# Designing a minibinder against a fungal lumazine synthase

How does a small protein grip a surface where acidic and basic side chains lie among nonpolar ones? Covering a nonpolar group releases ordered water, but covering a charge costs energy unless a partner replaces that water. The helices and loops of this site on 6,7-dimethyl-8-ribityllumazine synthase from Agaricomycotina pose both problems at once.

Target sequence: MSDPTIKGLPPPPKSYDGSGLRIAIVHARWNDAVIKALLDGTVRKLKEQGVKEENIVVKSVPGSYELPFACKQLIEGGKTQSANAAPSMLASTTNLLSLIDSSAGSADRPATPAQSASKPSGSAPTASTAPFDAIIAIGCLIKGSTMHFEYICDAVTHGLMRVQLDTGTPVVFGVLTALTDEQALQRAGIGKGESKGHNHGEDWALAAVELSAQTAEWSKGVL

Starting 65-residue binder: GNFSYEVLQDTDKYKIFQEKDNDDDSTGYKYIFYDKEDGEEYDGYTYKDMKYSDDSIKLLVKVLV

Computed backbone of the complex, before any changes:
């Protein structure tokens, strides 16, 4: 008695290494039975792909309507955090320059020589403070008796696509738009016997790692 | 390993308990819904120390048992 529409995302064509990635998850709080299971499945799969726990940032928002704005703010916050870590690198470079008075071409140029010379004083940001490589937006909308469901689904879907295209950061659409509680639970891996579906959070984690890895290469002109 | 169990509800028709792996801080609570009529167990995890709300437990009982 499995639901034939419960398929999730196709698996990636190959395994991708997540060990250098920084991923944010922002989740809504409505329908928390579904959300908490999806969040667990997403984080477990990210770790299986090599994403380090310190490189996974989890934030919550009241409902799915807040997800597009929150994704935008997290993307910008990650860039700000990364820039703040760079002043620490500049301070280290400044201190070095003060100490030796001017190996000026060495430490404040591309970070590569400084990284290789002396166990990363002011090195490139670690993944734990780097800009996010992807955001996973997790929500669960279940159709009710009013038009609220349809308006929120439309706004969130378009809002998340806009954030992704406007920022250039992958935003994984982890928003269930279910007709019943049972459909949502099944897609979170909750159910009896054969009706226990696949946890879709796992697919979203795989997509985030794949897109992060691919877009990092594409942005450098590696095709 | 080293697991803790807490019985949340125990009725004629079903039993609900949660399990925590005390040796693994990265693992959330496992909630187990045991249906006494068919003898099947159904389970789900939460993220880390998050717990299902009472309303979520009611929904899960309605759907699972």
């Amino acid at each position: 008695m499995s639901d034939p529409t419960i398929k999730g995302l196709p698996p990636p064509p190959k395994s991708y290494d997540g060990s250098g990635l920084r991923i944010a998850i922002v989740h809504a709080r409505w329908n928390d039975a579904v959300i908490k299971a999806l969040l667990d499945g997403t984080v477990r799969k990210l770790k299986e792909q090599g994403v380090k726990e310190e490189n996974i940032v989890v934030k919550s928002v009241p409902g799915s309507y807040e997800l597009p704005f929150a994704c935008k703010q997290l993307i910008e916050g990650g860039k700000t955090q990364s820039a703040n870590a760079a002043p620490s690198m500049l301070a280290s470079t400044t201190n070095l320059l003060s100490l030796i008075d001017s190996s000026a071409g060495s430490a404040d140029r591309p970070a590569t020589p400084a990284q290789s010379a002396s166990k990363p004083s002011g090195s490139a940001p670690t993944a734990s403070t780097a800009p996010f490589d992807a955001i996973i937006a997790i929500g669960c909308l279940i159709k009710g008796s009013t038009m609220h469901f349809e308006y929120i689904c439309d706004a969130v879907t378009h809002g998340l696509m806009r954030v992704q295209l406007d920022t250039g950061t992958p935003v994984v659409f982890g928003v269930l738009t279910a007709l019943t509680d049972e459909q949502a639970l099944q897609r979170a891996g909750i159910g009896k016997g054969e009706s226990k579906g696949h946890n879709h959070g796992e697919d979203w984690a795989l997509a985030a790692v794949e897109l992060s890895a691919q877009t990092a290469e594409w942005s450098k002109g590696v095709l | 390993g080293n697991f803790s169990y807490e019985v949340l509800q125990d009725t004629d028709k079903y039993k609900i308990f949660q399990e925590k792996d005390n040796d693994d801080d990265s693992t959330g609570y496992k909630y187990i819904f045991y249906d006494k009529e068919d003898g099947e167990e159904y389970d789900g995890y939460t993220y880390k120390d998050m717990k299902y709300s009472d309303d979520s437990i009611k929904l899960l009982v309605k759907v699972l048992v």

All structures and binding effects here are a model's estimates, not measurements. Each variant is built on and compared with the template, the best design so far.

## Y45H

Problem: Is the Y45H variant predicted to be a stronger binder?

Solution: No, it is predicted to be weaker. Tyr45, in the binder's fourth strand, rests against target Arg44. With histidine the complex cannot be placed reliably, so the contacts leave the loss unexplained.

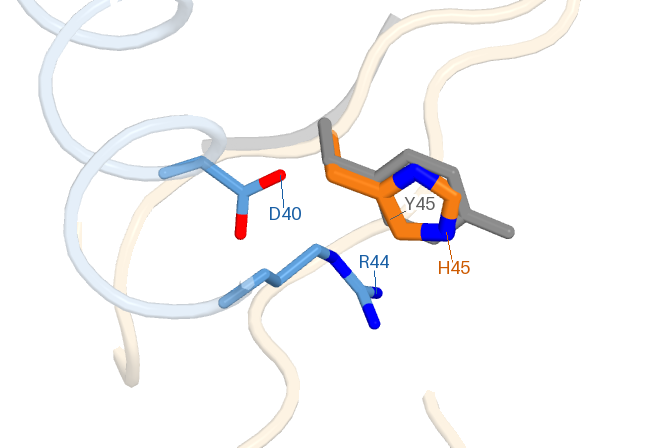
Y45H near target Asp40 and Arg44, with the old side chain gray, the new one orange and target residues blue. Each close-up shows one of several predicted models, with close polar atoms joined by dashes; the text counts only contacts that most of the models share.

## T46S/L60Q

Problem: Is T46S/L60Q worth pursuing for predicted binding?

Solution: No, modelled binding is far worse, and the pose becomes uncertain. Binder loop residue Thr46 only grazes target Lys36 and Asp40, whereas Leu60, in the binder's helix, covers target Ala33, Leu185 and Ile190. A polar amide plausibly suits that nonpolar patch poorly, though neither change is tested alone.

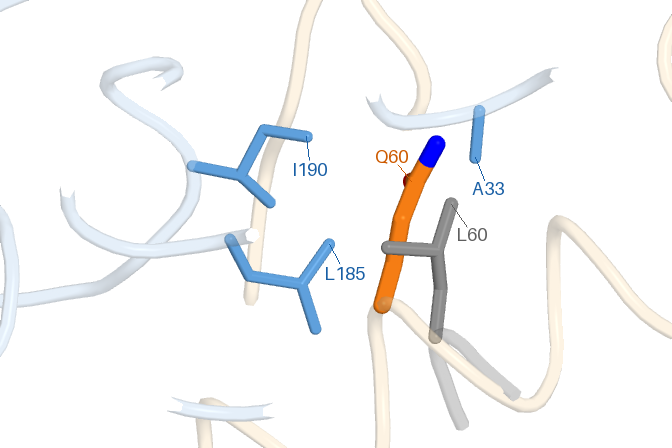
L60Q beside target Ala33, Leu185 and Ile190.

## Y42F

Problem: Is the Y42F variant expected to bind less well than the template?

Solution: No, it is expected to bind better and becomes the template. In the binder's fourth strand, Tyr42 lies against target Gly191 and Lys192; phenylalanine keeps both and adds Ile190. Losing the hydroxyl may let the ring settle more closely against this loop. Elsewhere, binder Ser26 gains a hydrogen bond to target Lys47, and binder Tyr45 trades its contact with target Arg44 for a backbone hydrogen bond to Ala37.

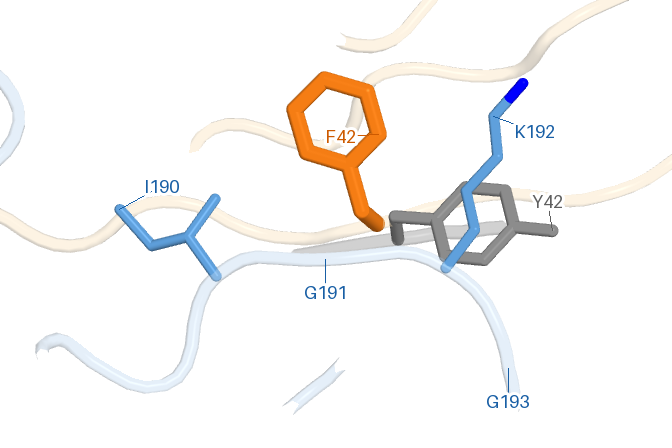
Y42F beside target Ile190, Gly191, Lys192 and Gly193.

## E40A/Y47F/S56A

Problem: For E40A/Y47F/S56A, indicate the direction of any change in predicted binding.

Solution: Sharply downward. In the binder's fourth strand, Ala40 gives up the contact Glu40 makes with target Lys192. In its helix, Ala56 loses the hydrogen bonds from Ser56 to target Asp32 and the Ala33 backbone. Binder loop residue Phe47 still covers target Leu39, Val43 and Val58, as tyrosine does. The lost polar groups are plausible causes, but their effects cannot be separated.

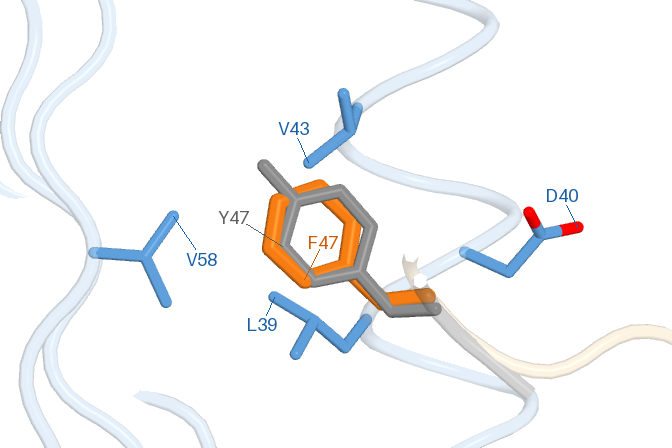
Y47F beside target Leu39, Asp40, Val43 and Val58.

## S26K/T27Y

Problem: Is S26K/T27Y tolerated without loss of predicted affinity?

Solution: No, predicted affinity falls. In this binder loop, Lys26 loses the serine's hydrogen bond to target Lys47 and brings a like charge near it. Binder Tyr27 merely brushes target Asp40, where threonine brushes Arg44. The lost bond may matter, though both changes could contribute.

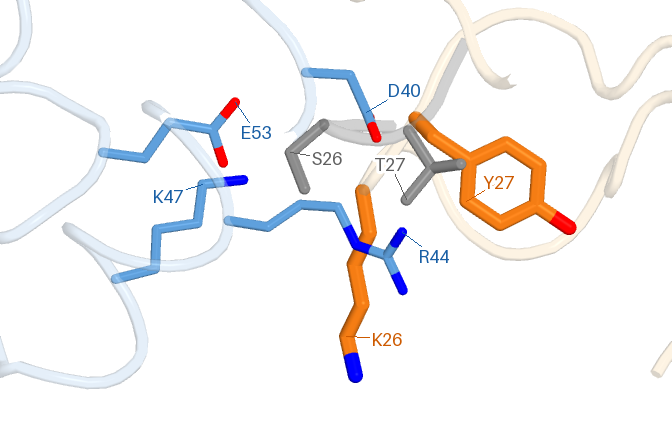
S26K/T27Y near target Asp40, Arg44, Lys47 and Glu53.

## Y45H/V65I

Problem: Is Y45H/V65I predicted to be a stronger binder?

Solution: Yes, it is predicted to be stronger, and both changes enter the template. Binder His45 keeps the tyrosine's contact with target Asp40 and its backbone hydrogen bond to Ala37. At the binder's C-terminus, isoleucine skims target Lys192 just as valine does. These contacts do not explain the gain. Y45H alone fares worse on the starting design, so the difference could lie in Phe42, Ile65 or both.

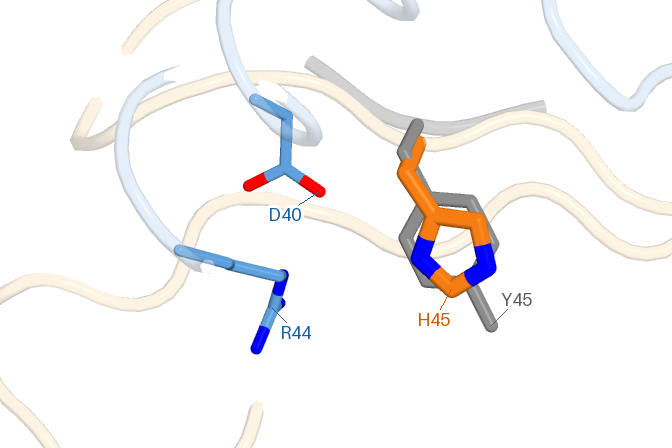
Y45H near target Asp40 and Arg44.

## K58D

Problem: Is K58D worth pursuing for predicted binding?

Solution: Not for binding, which is computed to be about the same, so the template stays. Neither residue at this position in the binder's helix makes lasting contact with the target, which probably explains why reversing the charge matters so little.

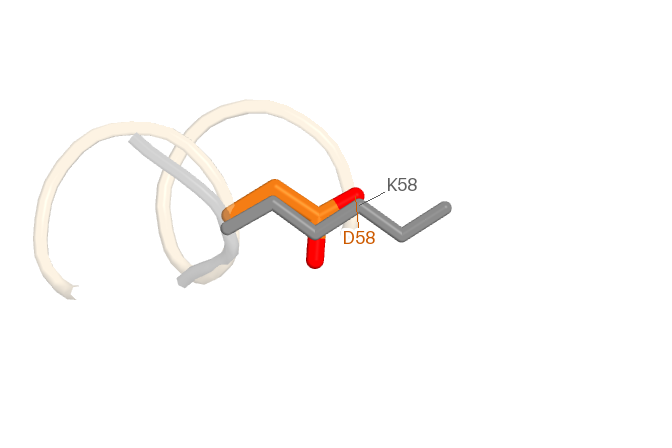
K58D, with no target residue close enough to draw.

## S56T/L64F

Problem: Is S56T/L64F expected to bind less well than the template?

Solution: Yes, it is expected to bind far less well. In the binder's helix, Thr56 retains the hydrogen bond to target Asp32 and the contact with Ala33. Binder Phe64 keeps the leucine's contact with target Leu185 and backbone hydrogen bond to Lys192, while adding Glu182, Ile190 and Gly191. The broader contact does not explain the loss; either larger side chain might strain the fit.

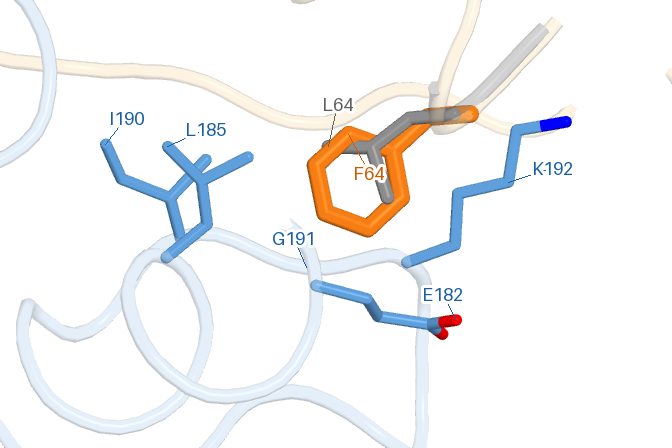
L64F beside target Glu182, Leu185, Ile190, Gly191 and Lys192.

## D43E/G44A/K62R

Problem: For D43E/G44A/K62R, indicate the direction of any change in predicted binding.

Solution: Upward, and all three changes carry forward. In the binder's fourth strand, Ala44 sets a methyl group against target Ile190, which glycine hardly reaches. Binder Glu43, like aspartate, only skims target Gly189 and Ile190, and helix position 62 stays clear of the target. Binder Tyr52 regains a hydrogen bond to the target's Ala33 backbone, while His45 loses its bond to target Ala37. The added nonpolar contact is an attractive explanation, but it is not isolated.

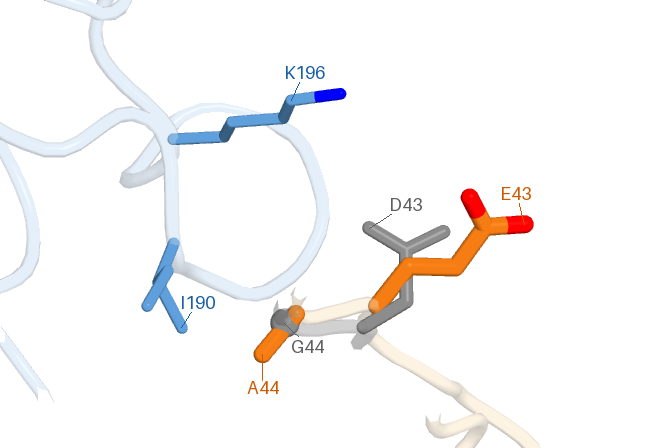
D43E/G44A near target Ile190 and Lys196.

## F42Y

Problem: Is F42Y tolerated without loss of predicted affinity?

Solution: No, predicted affinity drops. With its hydroxyl restored, the binder's ring keeps target Lys192 but leaves Ile190 and Gly191. Binder Asp35 and Asp38 also lose their salt bridges to that lysine. Phenylalanine now leads in two backgrounds, suggesting that the hydroxyl interferes with seating against this loop.

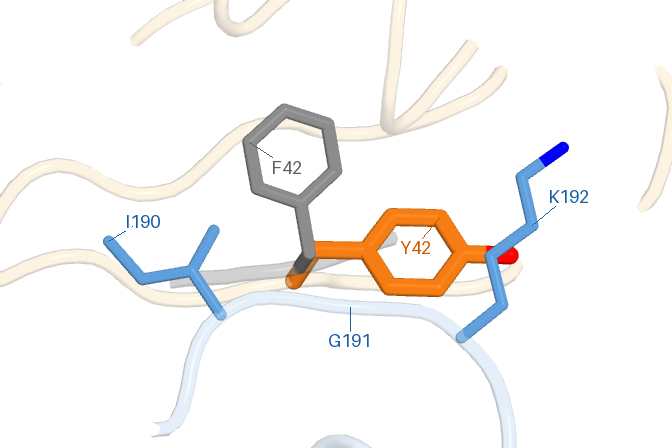
F42Y beside target Ile190, Gly191 and Lys192.

## E43V/H45Y

Problem: Is E43V/H45Y predicted to be a stronger binder?

Solution: No, it is predicted to be far weaker. Binder Val43 loses the glutamate's faint contact with target Gly189 and Ile190, while binder Tyr45 meets target Asp40 as histidine does. Binder Glu40 comes away from target Lys192, and binder Tyr47 loses a hydrogen bond to target Glu53. The strand may shift, but neither change can be singled out.

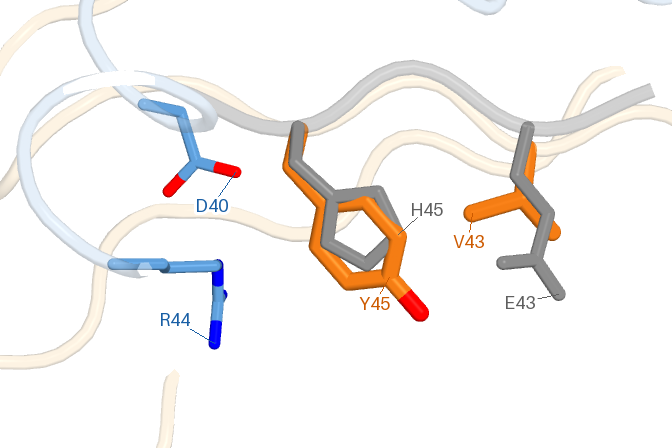
E43V/H45Y near target Asp40 and Arg44.

## Y52N

Problem: Is Y52N worth pursuing for predicted binding?

Solution: No, computed binding is far worse, with no dependable pose. From a binder loop, Tyr52 lies against target Ala33 and Lys36 and hydrogen-bonds to the Ala33 backbone. Asparagine can form hydrogen bonds but presumably lacks the reach and broad surface to do both jobs.

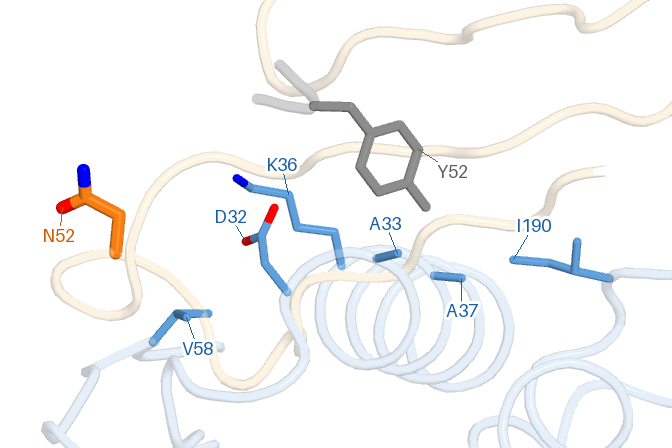
Y52N laid onto the template's pose, near target Asp32, Ala33, Lys36 and Ala37.

## E43W

Problem: Is E43W expected to bind less well than the template?

Solution: No, it is expected to bind about as well, and the template keeps Glu43. At this strand position, tryptophan exchanges faint contact with target Gly189 and Ile190 for contact with target Lys196. The position seems peripheral, with room for bulk and no strict need for a negative charge.

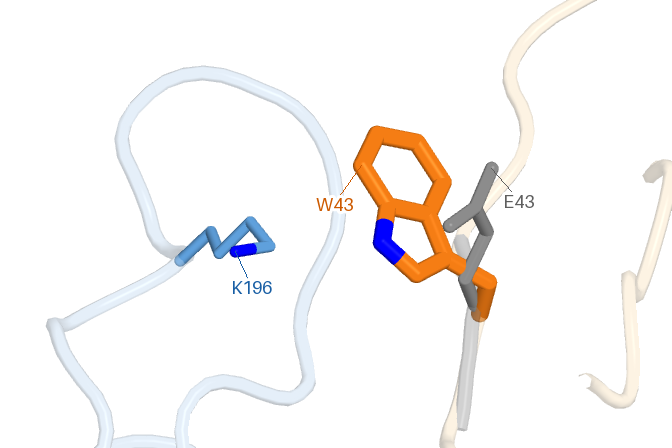
E43W beside target Lys196.

## A44W/T46N

Problem: For A44W/T46N, indicate the direction of any change in predicted binding.

Solution: Steeply downward. Binder Trp44 still meets target Ile190, and binder Asn46 still meets target Lys36. New contacts appear nearby, but the binder's Ser26, Glu40 and Tyr47 lose their respective links to target Lys47, Lys192 and Glu53. A bulky indole replacing a methyl may displace the strand, although asparagine could also contribute.

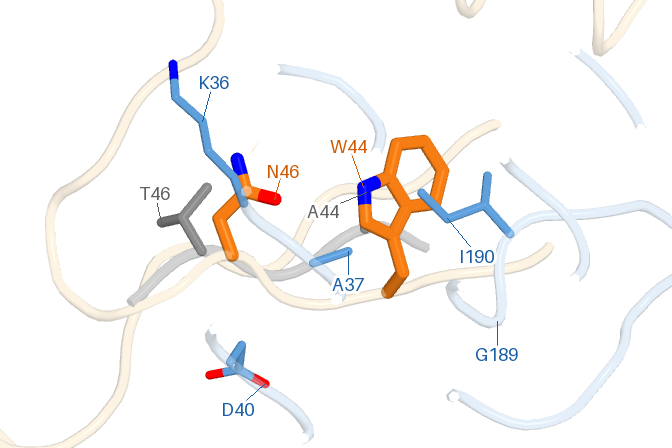
A44W/T46N near target Lys36, Ala37, Asp40, Gly189 and Ile190.

## L59F/L60F

Problem: Is L59F/L60F tolerated without loss of predicted affinity?

Solution: Yes, predicted affinity even improves, and this variant becomes the template. In the binder's helix, Leu59 scarcely reaches target Ala33 and Asp181, whereas Phe59 presses against both and Leu185. Binder Phe60 adds target Ile190 to the leucine's contacts with Ala33 and Leu185. Together the rings probably cover this largely nonpolar patch more fully. Binder Tyr52 also gains a hydrogen bond to the target's Ala37 backbone, while binder Lys51 loses its backbone bond to target Lys36.

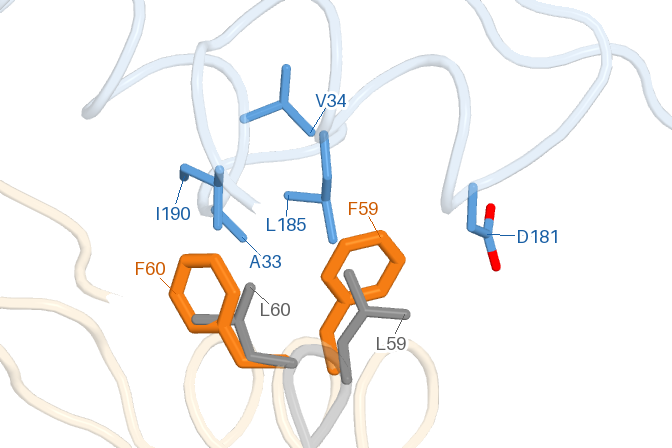
L59F/L60F beside target Ala33, Val34, Asp181, Leu185 and Ile190.

## S26Q/K51W/V63Y

Problem: Is S26Q/K51W/V63Y predicted to be a stronger binder?

Solution: No, it is predicted to be weaker. In the binder's loops, Gln26 trades the hydrogen bond to target Lys47 for contact with Glu53, and Trp51 makes a backbone hydrogen bond to target Lys36, which Lys51 only grazes. In the binder's helix, Tyr63 hydrogen-bonds to target Asp181 but gives up the valine's contact with Leu185. Binder Ala44 also leaves target Ile190. The new bonds apparently fail to offset the losses, though no single change can be blamed.

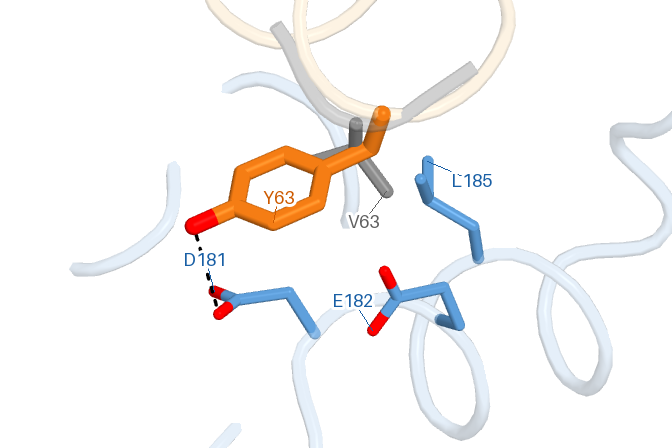
V63Y beside target Asp181, Glu182 and Leu185.

## The resulting design

The best design is the L59F/L60F variant, which carries Y42F/D43E/G44A/Y45H/L59F/L60F/K62R/V65I relative to the start. It is predicted to bind far better than the starting design, with a confidently modelled interface.

Final sequence: GNFSYEVLQDTDKYKIFQEKDNDDDSTGYKYIFYDKEDGEEFEAHTYKDMKYSDDSIKFFVRVLI

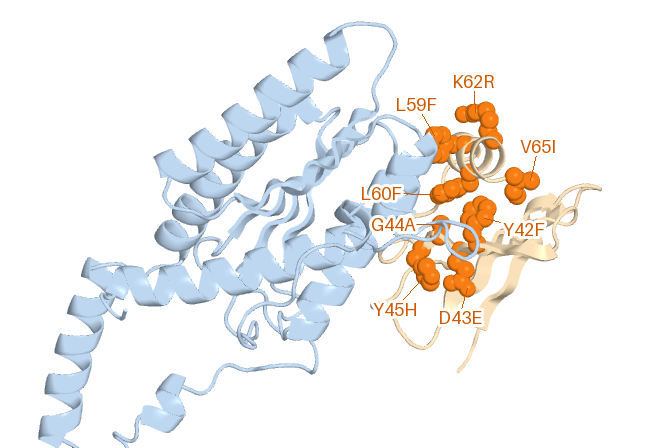
The final complex, with the target pale blue, the binder pale orange and side chains that differ from the start as orange spheres.

## What this target wants

The predictions favor nonpolar cover over target Ala33, Leu185 and Ile190, supplied by binder Phe59 and Phe60 with Val63, Leu64 and a small Ala44. Against the target's Ile190 to Lys192 loop they prefer Phe42 to tyrosine, alongside acidic binder residues Asp35, Asp38 and Glu40 around the lysine.

They also favor binder Tyr52, whose ring and hydroxyl engage the target's Ala33 to Ala37 stretch. The best design keeps binder Tyr47 and Met50 over target Leu39, binder Lys48 paired with target Glu53, and binder Ser26 and Ser56 bonded to target Lys47 and Asp32, respectively. Binder His45 works in this context, while positions 43 and 58 tolerate at least one drastic change each.

The clearest changes to avoid are asparagine at binder position 52 and tyrosine at 42. Glutamine at 60, replacement of either serine, and large rings at 44, 63 or 64 are also suspect, though tested only in combination. Added contacts alone do not ensure better predicted binding.